Mutations in a nanobody against a putative bacterial pterin-4-alpha-carbinolamine dehydratase

Target sequence: MSDILDKNEIKENLDSLDGWIIKNNLLYKKFSFKTFMNAFSFMNIIADQSEKVDHHPKIINEYSTVEIELFTHSSSSITDKDFSLAKFIDNIYEEIFS

Starting nanobody, numbered sequentially rather than by an antibody scheme: QVQLVESGGGSVQAGGSLRLSCAASGSIGFIILMGWFRQAPGKEREGVAALITPKGKTYYADSVKGRFTVSLDNAKNTVYLQMNSLKPEDTALYYCAAGYTGTDDKLDPSAYDYWGQGTQVTVSA

The predicted pose of the binder on its target:
Amino acid sequence: MSDILDKNEIKENLDSLDGWIIKNNLLYKKFSFKTFMNAFSFMNIIADQSEKVDHHPKIINEYSTVEIELFTHSSSSITDKDFSLAKFIDNIYEEIFS
Amino acid sequence: QVQLVESGGGSVQAGGSLRLSCAASGSIGFIILMGWFRQAPGKEREGVAALITPKGKTYYADSVKGRFTVSLDNAKNTVYLQMNSLKPEDTALYYCAAGYTGTDDKLDPSAYDYWGQGTQVTVSA
Repeated sequence: MSDILDKNEIKENLDSLDGWIIKNNLLYKKFSFKTFMNAFSFMNIIADQSEKVDHHPKIINEYSTVEIELFTHSSSSITDKDFSLAKFIDNIYEEIFS
Repeated sequence: QVQLVESGGGSVQAGGSLRLSCAASGSIGFIILMGWFRQAPGKEREGVAALITPKGKTYYADSVKGRFTVSLDNAKNTVYLQMNSLKPEDTALYYCAAGYTGTDDKLDPSAYDYWGQGTQVTVSA
């Protein structure tokens, strides 16, 4: 409950990100890679961070693409935890794969 | 399982150059971080240079910036360290390292999962 964001807060956080959208009430982005192995390396790095922060996205991989869906089930909403992980995911994509 | 084999070490006089090679083999498909480290007698292992393999971005310790260059030959699965303008302070055992996951500090040994046996570089005054 303390992590719940109102409509304006979600919009502000979303506007601070590049290419993320709200899809089916989930924070969503699709990523593309040069190779299948790059896509899996990306997912491995996300898995490591998800374990460290105890917050886990839905990850959907098809060949060289990865879709990420973020949501906080305990709050039944998108929270700061989702936006923090989205920023981390963007940073590793830009730093390592883009 | 990944194997890293360094070569190209040797002795040179100050101001000289050496090129180290690190051949990687085995299950290398997930490697995204390659690094060079060095350890002088009685000192801790320190990061020298690193390279992000998918993107090719490089990182250097301040003590070697402008003198050392790390590069990758994907066809040979070989990482190089070109060392120019060598100083006696560069004398150390040089290690190649490889990692599967990134950290904020690419020059920290804890970011790396596999290590070579090392190659000696000796720079005389």

All structures and changes in binding described here were computed, not measured.

The first design combined p.Gly29Gln in CDR1 with p.Lys55Tyr in CDR2. Gly29 had grazed the target's Met37 and Ser41, while Lys55 had hydrogen-bonded to the target backbone at Glu94 and Ile96 and packed on Ile96. Predicted binding strength was far lower than for the running best, then the starting nanobody. No reliable pose emerged. Tyrosine may have been a poor substitute for lysine's flexible hydrogen-bond donor, but the glutamine could also have been responsible.

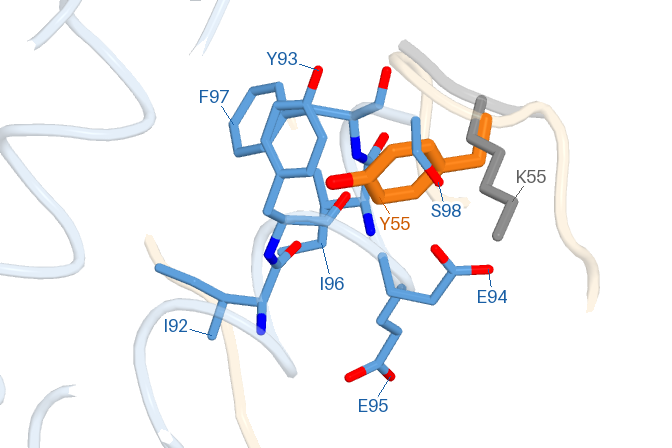
The p.Lys55Tyr mutation laid onto the earlier pose near target Glu94 and Ile96, with the old side chain gray, the new one orange and target residues blue. In every panel, a dashed line is a polar contact in that particular model; only those that persist from model to model count as bonds in the text.

Design 2 made p.Gly29Ser, p.Phe30Gly and p.Pro54Ile. Next to the lightly touching Gly29, Phe30 had rested on the target's Met37 and Phe40, and Pro54 on its Ile96 and Phe97. This variant was predicted to bind worse and could not be placed with confidence. Removing an aromatic ring and a rigid proline probably cost hydrophobic contact and loosened both loops.

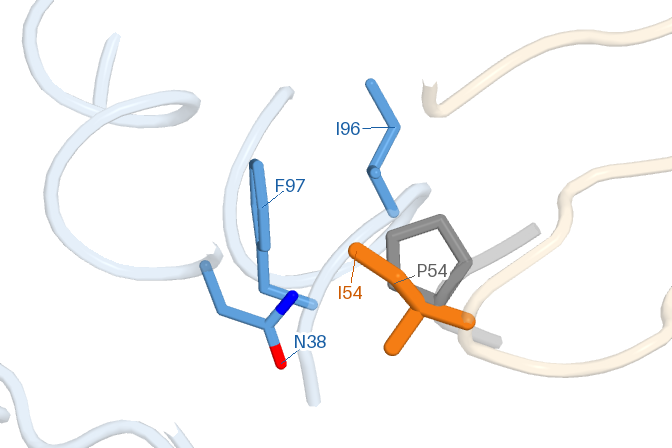
The p.Pro54Ile mutation with target Asn38, Ile96 and Phe97.

Design 3 paired p.Phe30Tyr, at the contact with target Met37 and Phe40, with p.Lys106Asn in CDR3, where the lysine had formed a salt bridge with target Glu95. The expected effect on affinity was strongly detrimental, and the pose was uncertain. Neutral asparagine cannot form that salt bridge, and tyrosine brought a hydroxyl to a nonpolar contact, so either could have mattered.

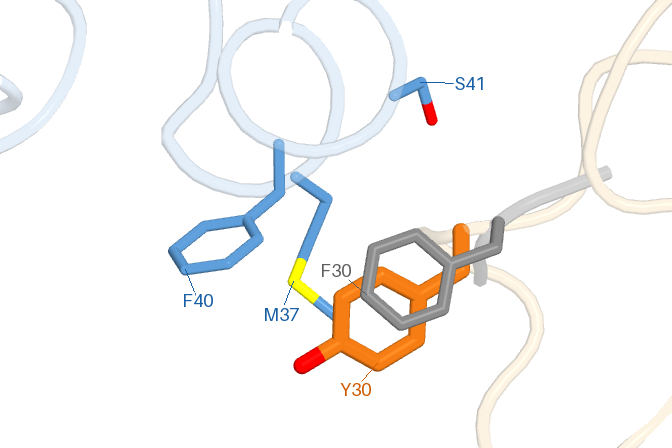
The p.Phe30Tyr mutation with target Met37, Phe40 and Ser41.

Design 4 introduced p.Ile32Leu, p.Pro54Met and p.Lys55His. All three original residues had leaned on the target's Ile96, with Ile32 also reaching Ile45, Pro54 reaching Phe97 and Lys55 bonding to the backbone. The prediction was a loss for binding, with no dependable pose. Reshaping so much of the cluster around Ile96 may have spoiled its fit, even though leucine and methionine are hydrophobic.

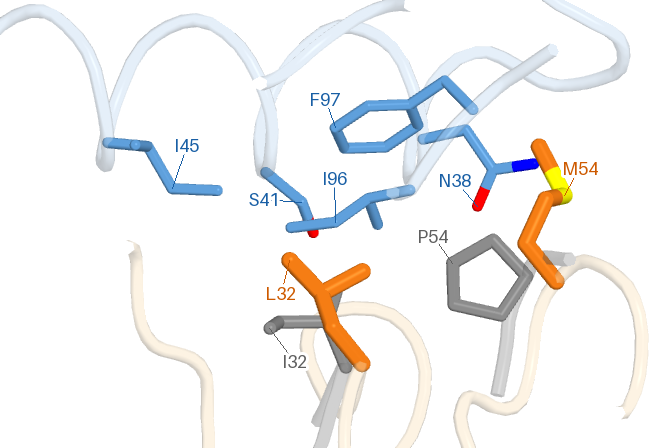
The p.Pro54Met and p.Ile32Leu mutations with target Ile45, Ile96 and Phe97.

Design 5 made p.Gly29Asp and p.Phe30Leu, where the glycine had skimmed target Met37 and Ser41 and the phenylalanine had covered Met37 and Phe40. The modelled binder held the target less firmly. Its position was unresolved, but a charge beside methionine and the loss of a broad, flat ring were both plausible costs.

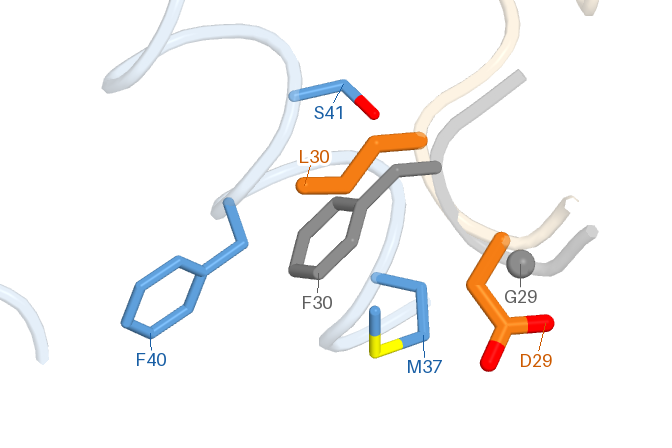
The p.Phe30Leu and p.Gly29Asp mutations with target Met37, Phe40 and Ser41.

Design 6 combined p.Phe30Leu with p.Lys55Leu, altering both the ring on target Met37 and Phe40 and the lysine bonded to the backbone of Glu94 and Ile96. Computed binding strength fell below that of the running best, again without a trustworthy pose. A leucine side chain cannot donate a hydrogen bond, which may have added to any cost at position 30.

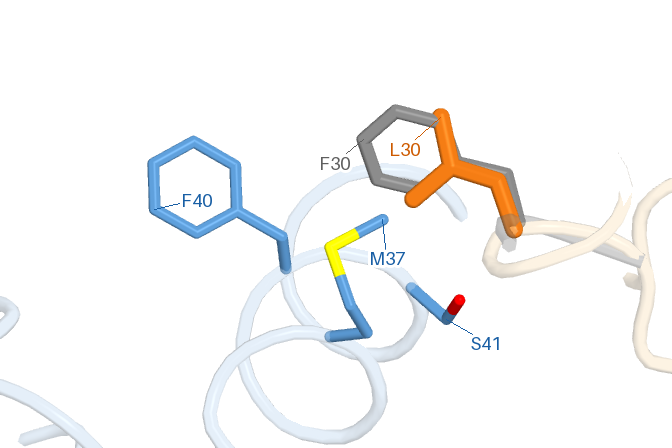
The p.Phe30Leu mutation laid onto the earlier pose near target Met37, Phe40 and Ser41.

Design 7 made p.Ile28Thr in CDR1 and p.Asp104Gly in CDR3, replacing residues that had no consistent contact with the target. It was predicted to bind better and became the running best, so both mutations were carried forward. Neither new residue made steady contact either, but the binder's Thr103 now packed on target Phe88. The neighbouring glycine may have let CDR3 settle against that ring, although the two mutations were never separated.

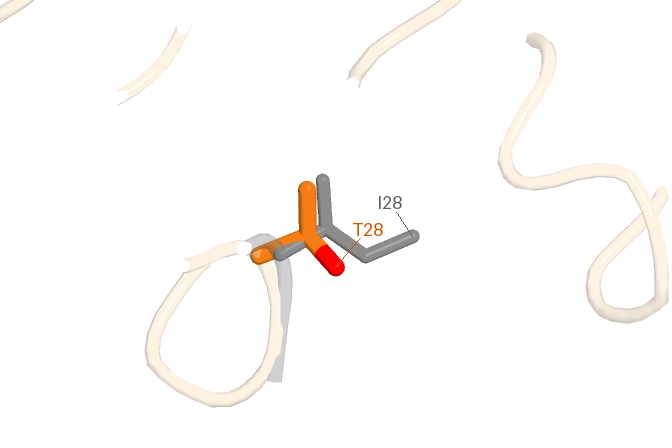
The p.Ile28Thr mutation, with no target residue close enough to be drawn.

Design 8 added p.Gly29Ala and p.Phe30Tyr, at the glycine brushing target Met37 and Ser41 and the ring lying on Met37 and Phe40. The predicted effect on affinity was detrimental. Both new residues packed on Met37, but position 30 no longer reached Phe40, and the binder's Thr101 lost its packing on target Asp48. The added bulk may have nudged the nanobody out of its seat.

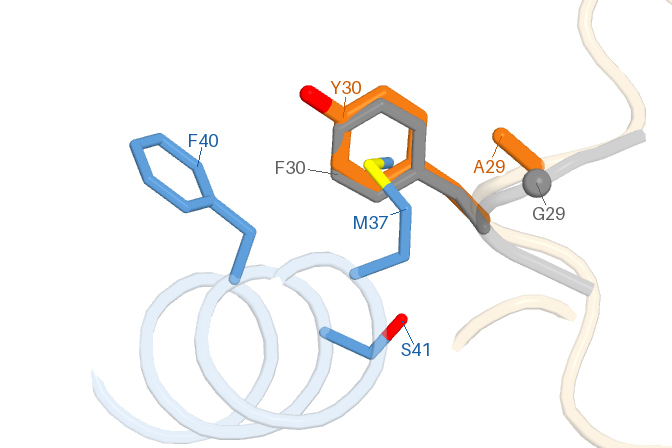
The p.Phe30Tyr and p.Gly29Ala mutations with target Met37, Phe40 and Ser41.

Design 9 tried p.Phe30Met with p.Gly102Arg. Phe30 had packed on target Met37 and Phe40, and Gly102 in CDR3 had just touched Ile96. The pair came out as a large predicted loss for binding. Met30 kept only Met37, and Arg102 found no stable partner. Methionine probably covered the patch less well than a ring, while arginine may have disturbed a loop conformation that relied on glycine.

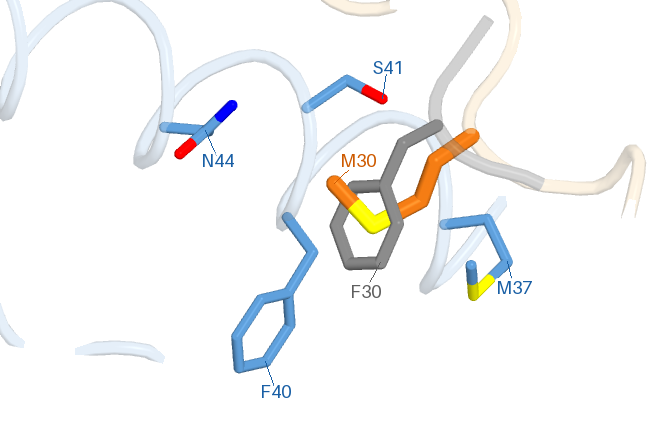
The p.Phe30Met mutation with target Met37, Phe40, Ser41 and Asn44.

Design 10 made p.Gly29Ser, at the edge of target Met37 and Ser41, and p.Asp113Arg, at a CDR3 residue with no lasting target contact. In the prediction, the binder held the target far less firmly and had no convincing pose. The contacts did not explain this, though reversing a charge near the base of CDR3 might have altered the loop's shape.

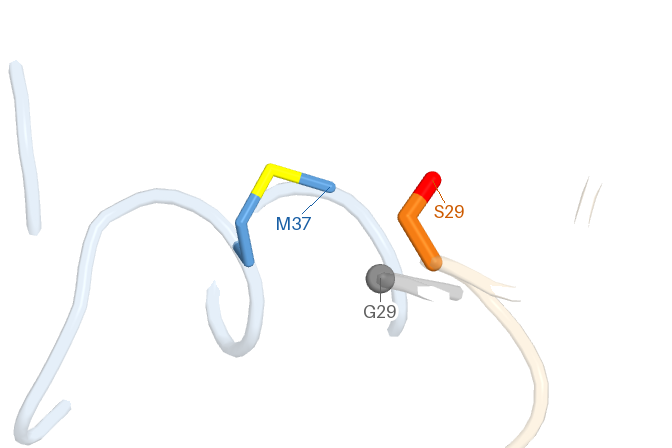
The p.Gly29Ser mutation with target Met37.

Design 11 combined p.Ile32Phe, p.Tyr100Phe and p.Thr103Ile. Ile32 had packed on target Ile96, Tyr100 had grazed Asn44 and Ile45, and Thr103 had sat on Phe88. Predicted binding strength was far below that of the running best, and no pose could be trusted. A ring at position 32 may have crowded Ile96, but the simultaneous removal of hydroxyls from CDR3 left the cause open.

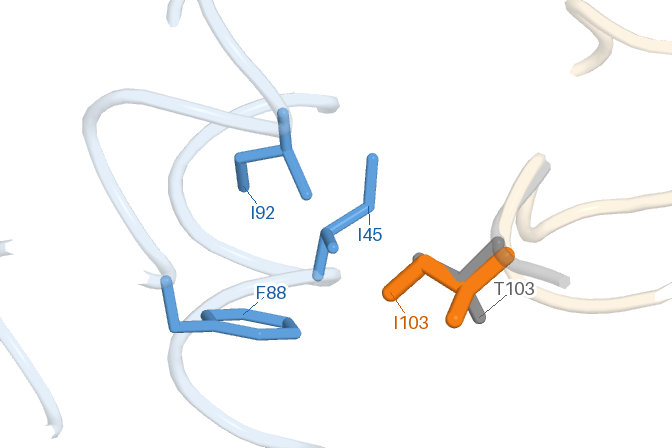
The p.Thr103Ile mutation with target Ile45, Phe88 and Ile92.

Design 12 made p.Gly29Ser, p.Ile32Val and p.Tyr100Asp. Gly29 had lightly met target Met37 and Ser41, Ile32 had packed on Ile96, and Tyr100 had lightly met Asn44 and Ile45. The variant was expected to bind better, and all three mutations passed into the new running best. Ser29 and Asp100 kept the same faint contacts, while Val32 packed on Phe97 as well as Ile96. Smaller side chains at 32 and 100 may have allowed a closer approach. Ser29 had also appeared in two weaker designs, so it was evidently not decisive by itself.

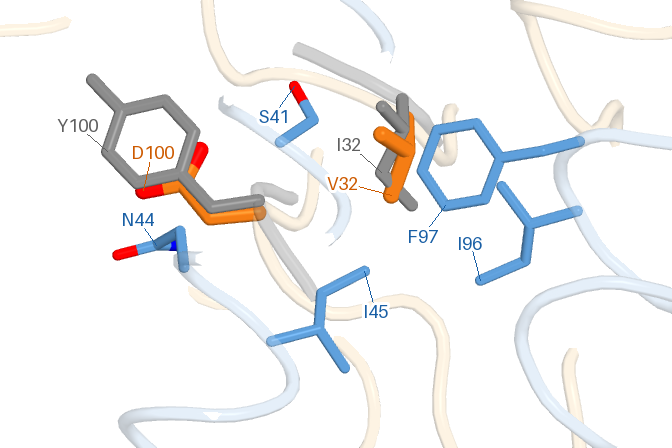
The p.Ile32Val and p.Tyr100Asp mutations with target Asn44, Ile45, Ile96 and Phe97.

Design 13 paired p.Lys55Asn with p.Gly99Asp. Lys55 had hydrogen-bonded to the backbone of target Glu94 and packed on Ile96, whereas Gly99 had made no regular contact. The computed effect on affinity was beneficial, and both mutations joined the running best. Asn55 still packed on Ile96 and bonded to the backbone of target Glu95, Ile96 and Ser98, while the binder's Lys57 took over the bond to Glu94. A short amide seemed well suited to the exposed backbone where this target helix ends. Asp99 made no steady contact, though an indirect contribution remained possible.

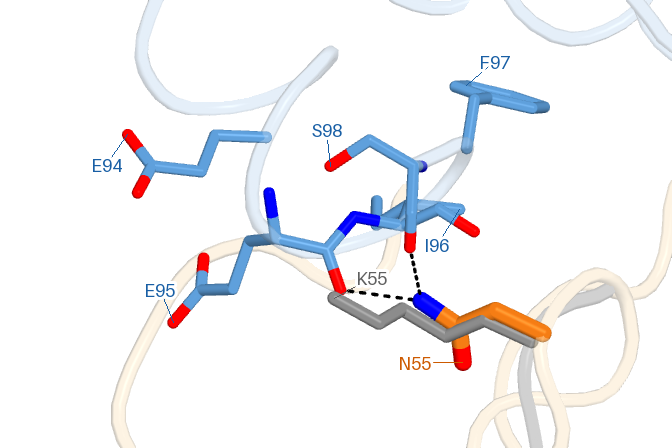
The p.Lys55Asn mutation with target Glu94, Glu95, Ile96, Phe97 and Ser98.

Design 14 introduced p.Phe30Ile, p.Asp100Glu and p.Thr103Ser. By then Phe30 lay on target Met37 and Asn44, Asp100 skimmed Asn44 and Ile45, and Thr103 packed on Phe88. The result was a predicted loss for binding. Glu100 behaved much like the aspartate, but Ile30 only brushed target Ser41 and Ser103 only brushed Lys52. Giving up the phenyl ring and the threonine methyl, and the packing that went with them, was the likeliest cause.

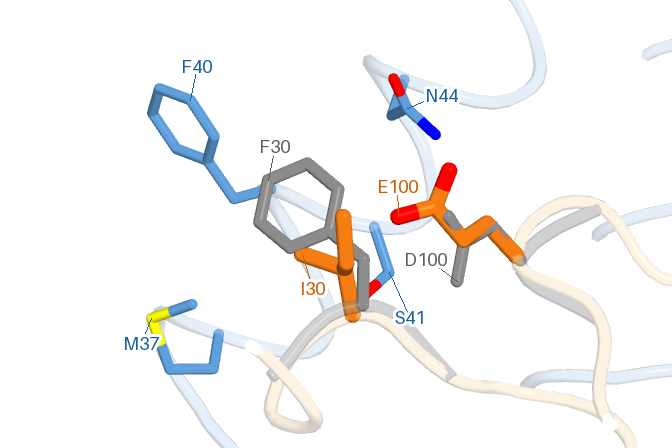
The p.Phe30Ile and p.Asp100Glu mutations with target Met37, Phe40, Ser41 and Asn44.

Design 15 made the reversions p.Val32Ile and p.Asn55Lys along with p.Asp100Arg. Val32 had packed on target Ile96, Asn55 had bonded to the backbone of Glu95, Ile96 and Ser98, and Asp100 had grazed Asn44 and Ile45. The modelled binder held the target much less firmly. Ile32 touched Ser41, Ile96 and Phe97, and Arg100 barely reached Ile45. Lys55 packed on Glu95 and Ile96 but bonded only to Glu94. The binder also lost the Lys57 bond to Glu94, Phe30's contact with Asn44 and Thr103's with Phe88, suggesting that the larger side chains had shifted the whole interface.

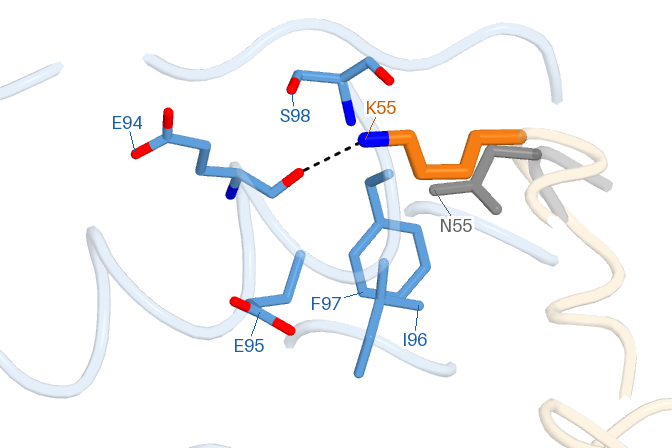
The p.Asn55Lys mutation with target Glu94, Glu95, Ile96 and Ser98.

Design 16 combined p.Val32Ile and p.Asn55Lys, at the same contacts around target Ile96, with p.Tyr112Trp, whose tyrosine had no steady target contact. Predicted binding strength was far lower than for the running best. Ile32 stayed on Ile96 and Trp112 made no steady contact. Lys55 again traded the asparagine's backbone bonds for one to Glu94, and the binder's Lys57 lost its bond there. This repeated pattern pointed to the value of Asn55, although the reversion at 32 accompanied it both times.

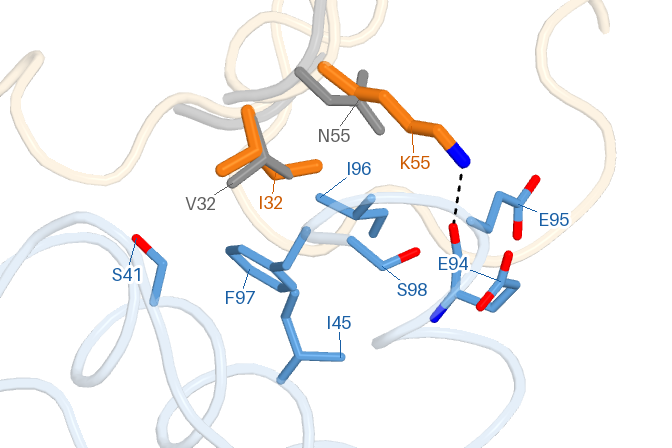
The p.Asn55Lys and p.Val32Ile mutations with target Glu94, Glu95, Ile96 and Phe97.

Design 17 made p.Asp100Trp and p.Thr103Tyr, where the aspartate had skimmed target Asn44 and Ile45 and the threonine had rested on Phe88. It was predicted to bind worse. Yet Trp100 packed on Asn44 and Asp48, and Tyr103 packed on Ile45, Phe88 and Ile92 while hydrogen-bonding to Asp48 and the Ile45 backbone. The binder's Phe30 also gained packing on target Ser41, and Pro54 a backbone hydrogen bond with target Lys34. These richer contacts did not account for the outcome; strain in CDR3 was one possibility.

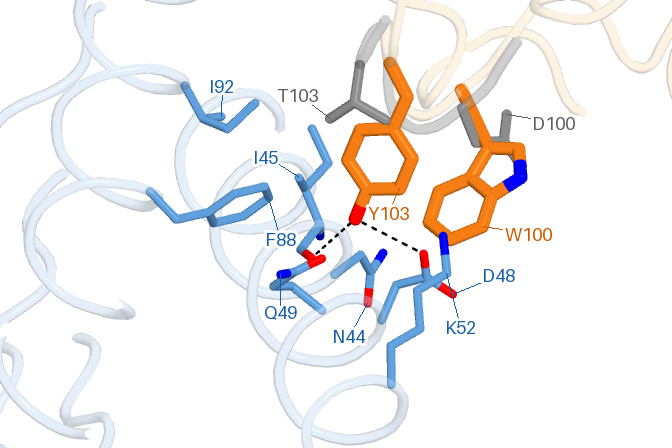
The p.Thr103Tyr and p.Asp100Trp mutations with target Asn44, Ile45, Asp48, Phe88 and Ile92.

Design 18 paired p.Pro54Asp with p.Tyr59Thr in CDR2. Pro54 had packed on target Ile96 and Phe97, and Tyr59 had lightly touched Glu95. The expected effect on affinity was strongly detrimental, and the complex could not be modelled with confidence. Aspartate probably suited that hydrophobic patch poorly, especially near the target's acidic Glu94 and Glu95, though the shortened residue at 59 may have contributed.

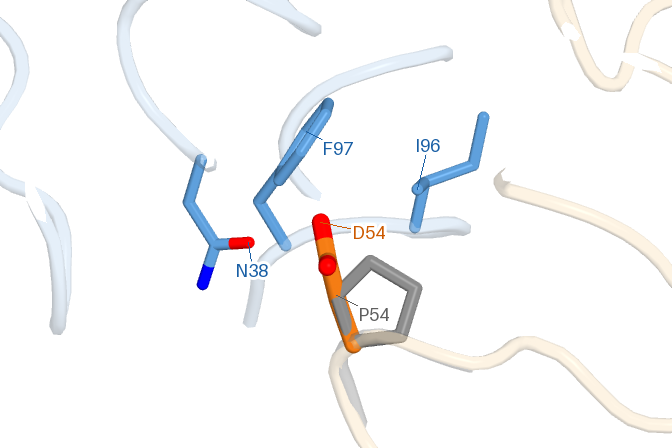
The p.Pro54Asp mutation laid onto the earlier pose near target Asn38, Ile96 and Phe97.

Design 13 remained the best overall, carrying p.Ile28Thr, p.Gly29Ser, p.Ile32Val, p.Lys55Asn, p.Gly99Asp, p.Tyr100Asp and p.Asp104Gly. It was predicted to bind far better than the starting nanobody, with moderate confidence in the modelled interface.

Final sequence: QVQLVESGGGSVQAGGSLRLSCAASGSTSFIVLMGWFRQAPGKEREGVAALITPNGKTYYADSVKGRFTVSLDNAKNTVYLQMNSLKPEDTALYYCAADDTGTGDKLDPSAYDYWGQGTQVTVSA

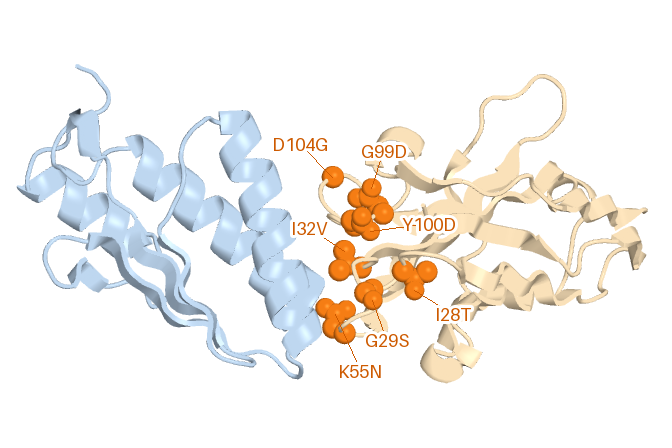
The whole final complex, with the target pale blue, the binder pale orange and the side chains that differ from the start as orange spheres.

The predictions favored a compact hydrophobic cluster around the target's Ile96, made of the binder's Val32, Ile52 and Pro54, with the proline also covering target Phe97. Beside it they favored a short polar residue, Asn55, bonding to the target backbone at Glu95, Ile96 and Ser98, with Lys57 reaching the backbone of Glu94 and positively charged Lys106 pairing with Glu95. Elsewhere they favored the binder's Phe30 ring on target Met37 and Asn44, Thr103 on target Phe88, a flexible glycine at binder position 104 and a small aspartate at 100.

Every design that replaced the binder's Phe30, Pro54 or Thr103 had weaker predicted binding, as did those that put a bulky or hydrophobic residue at 55 or introduced arginine into CDR3. Because mutations always came in groups, these were trends rather than isolated effects. Overall, the predictions favored small side chains that preserved the existing packing and met the target's exposed backbone over large ones that merely added contacts.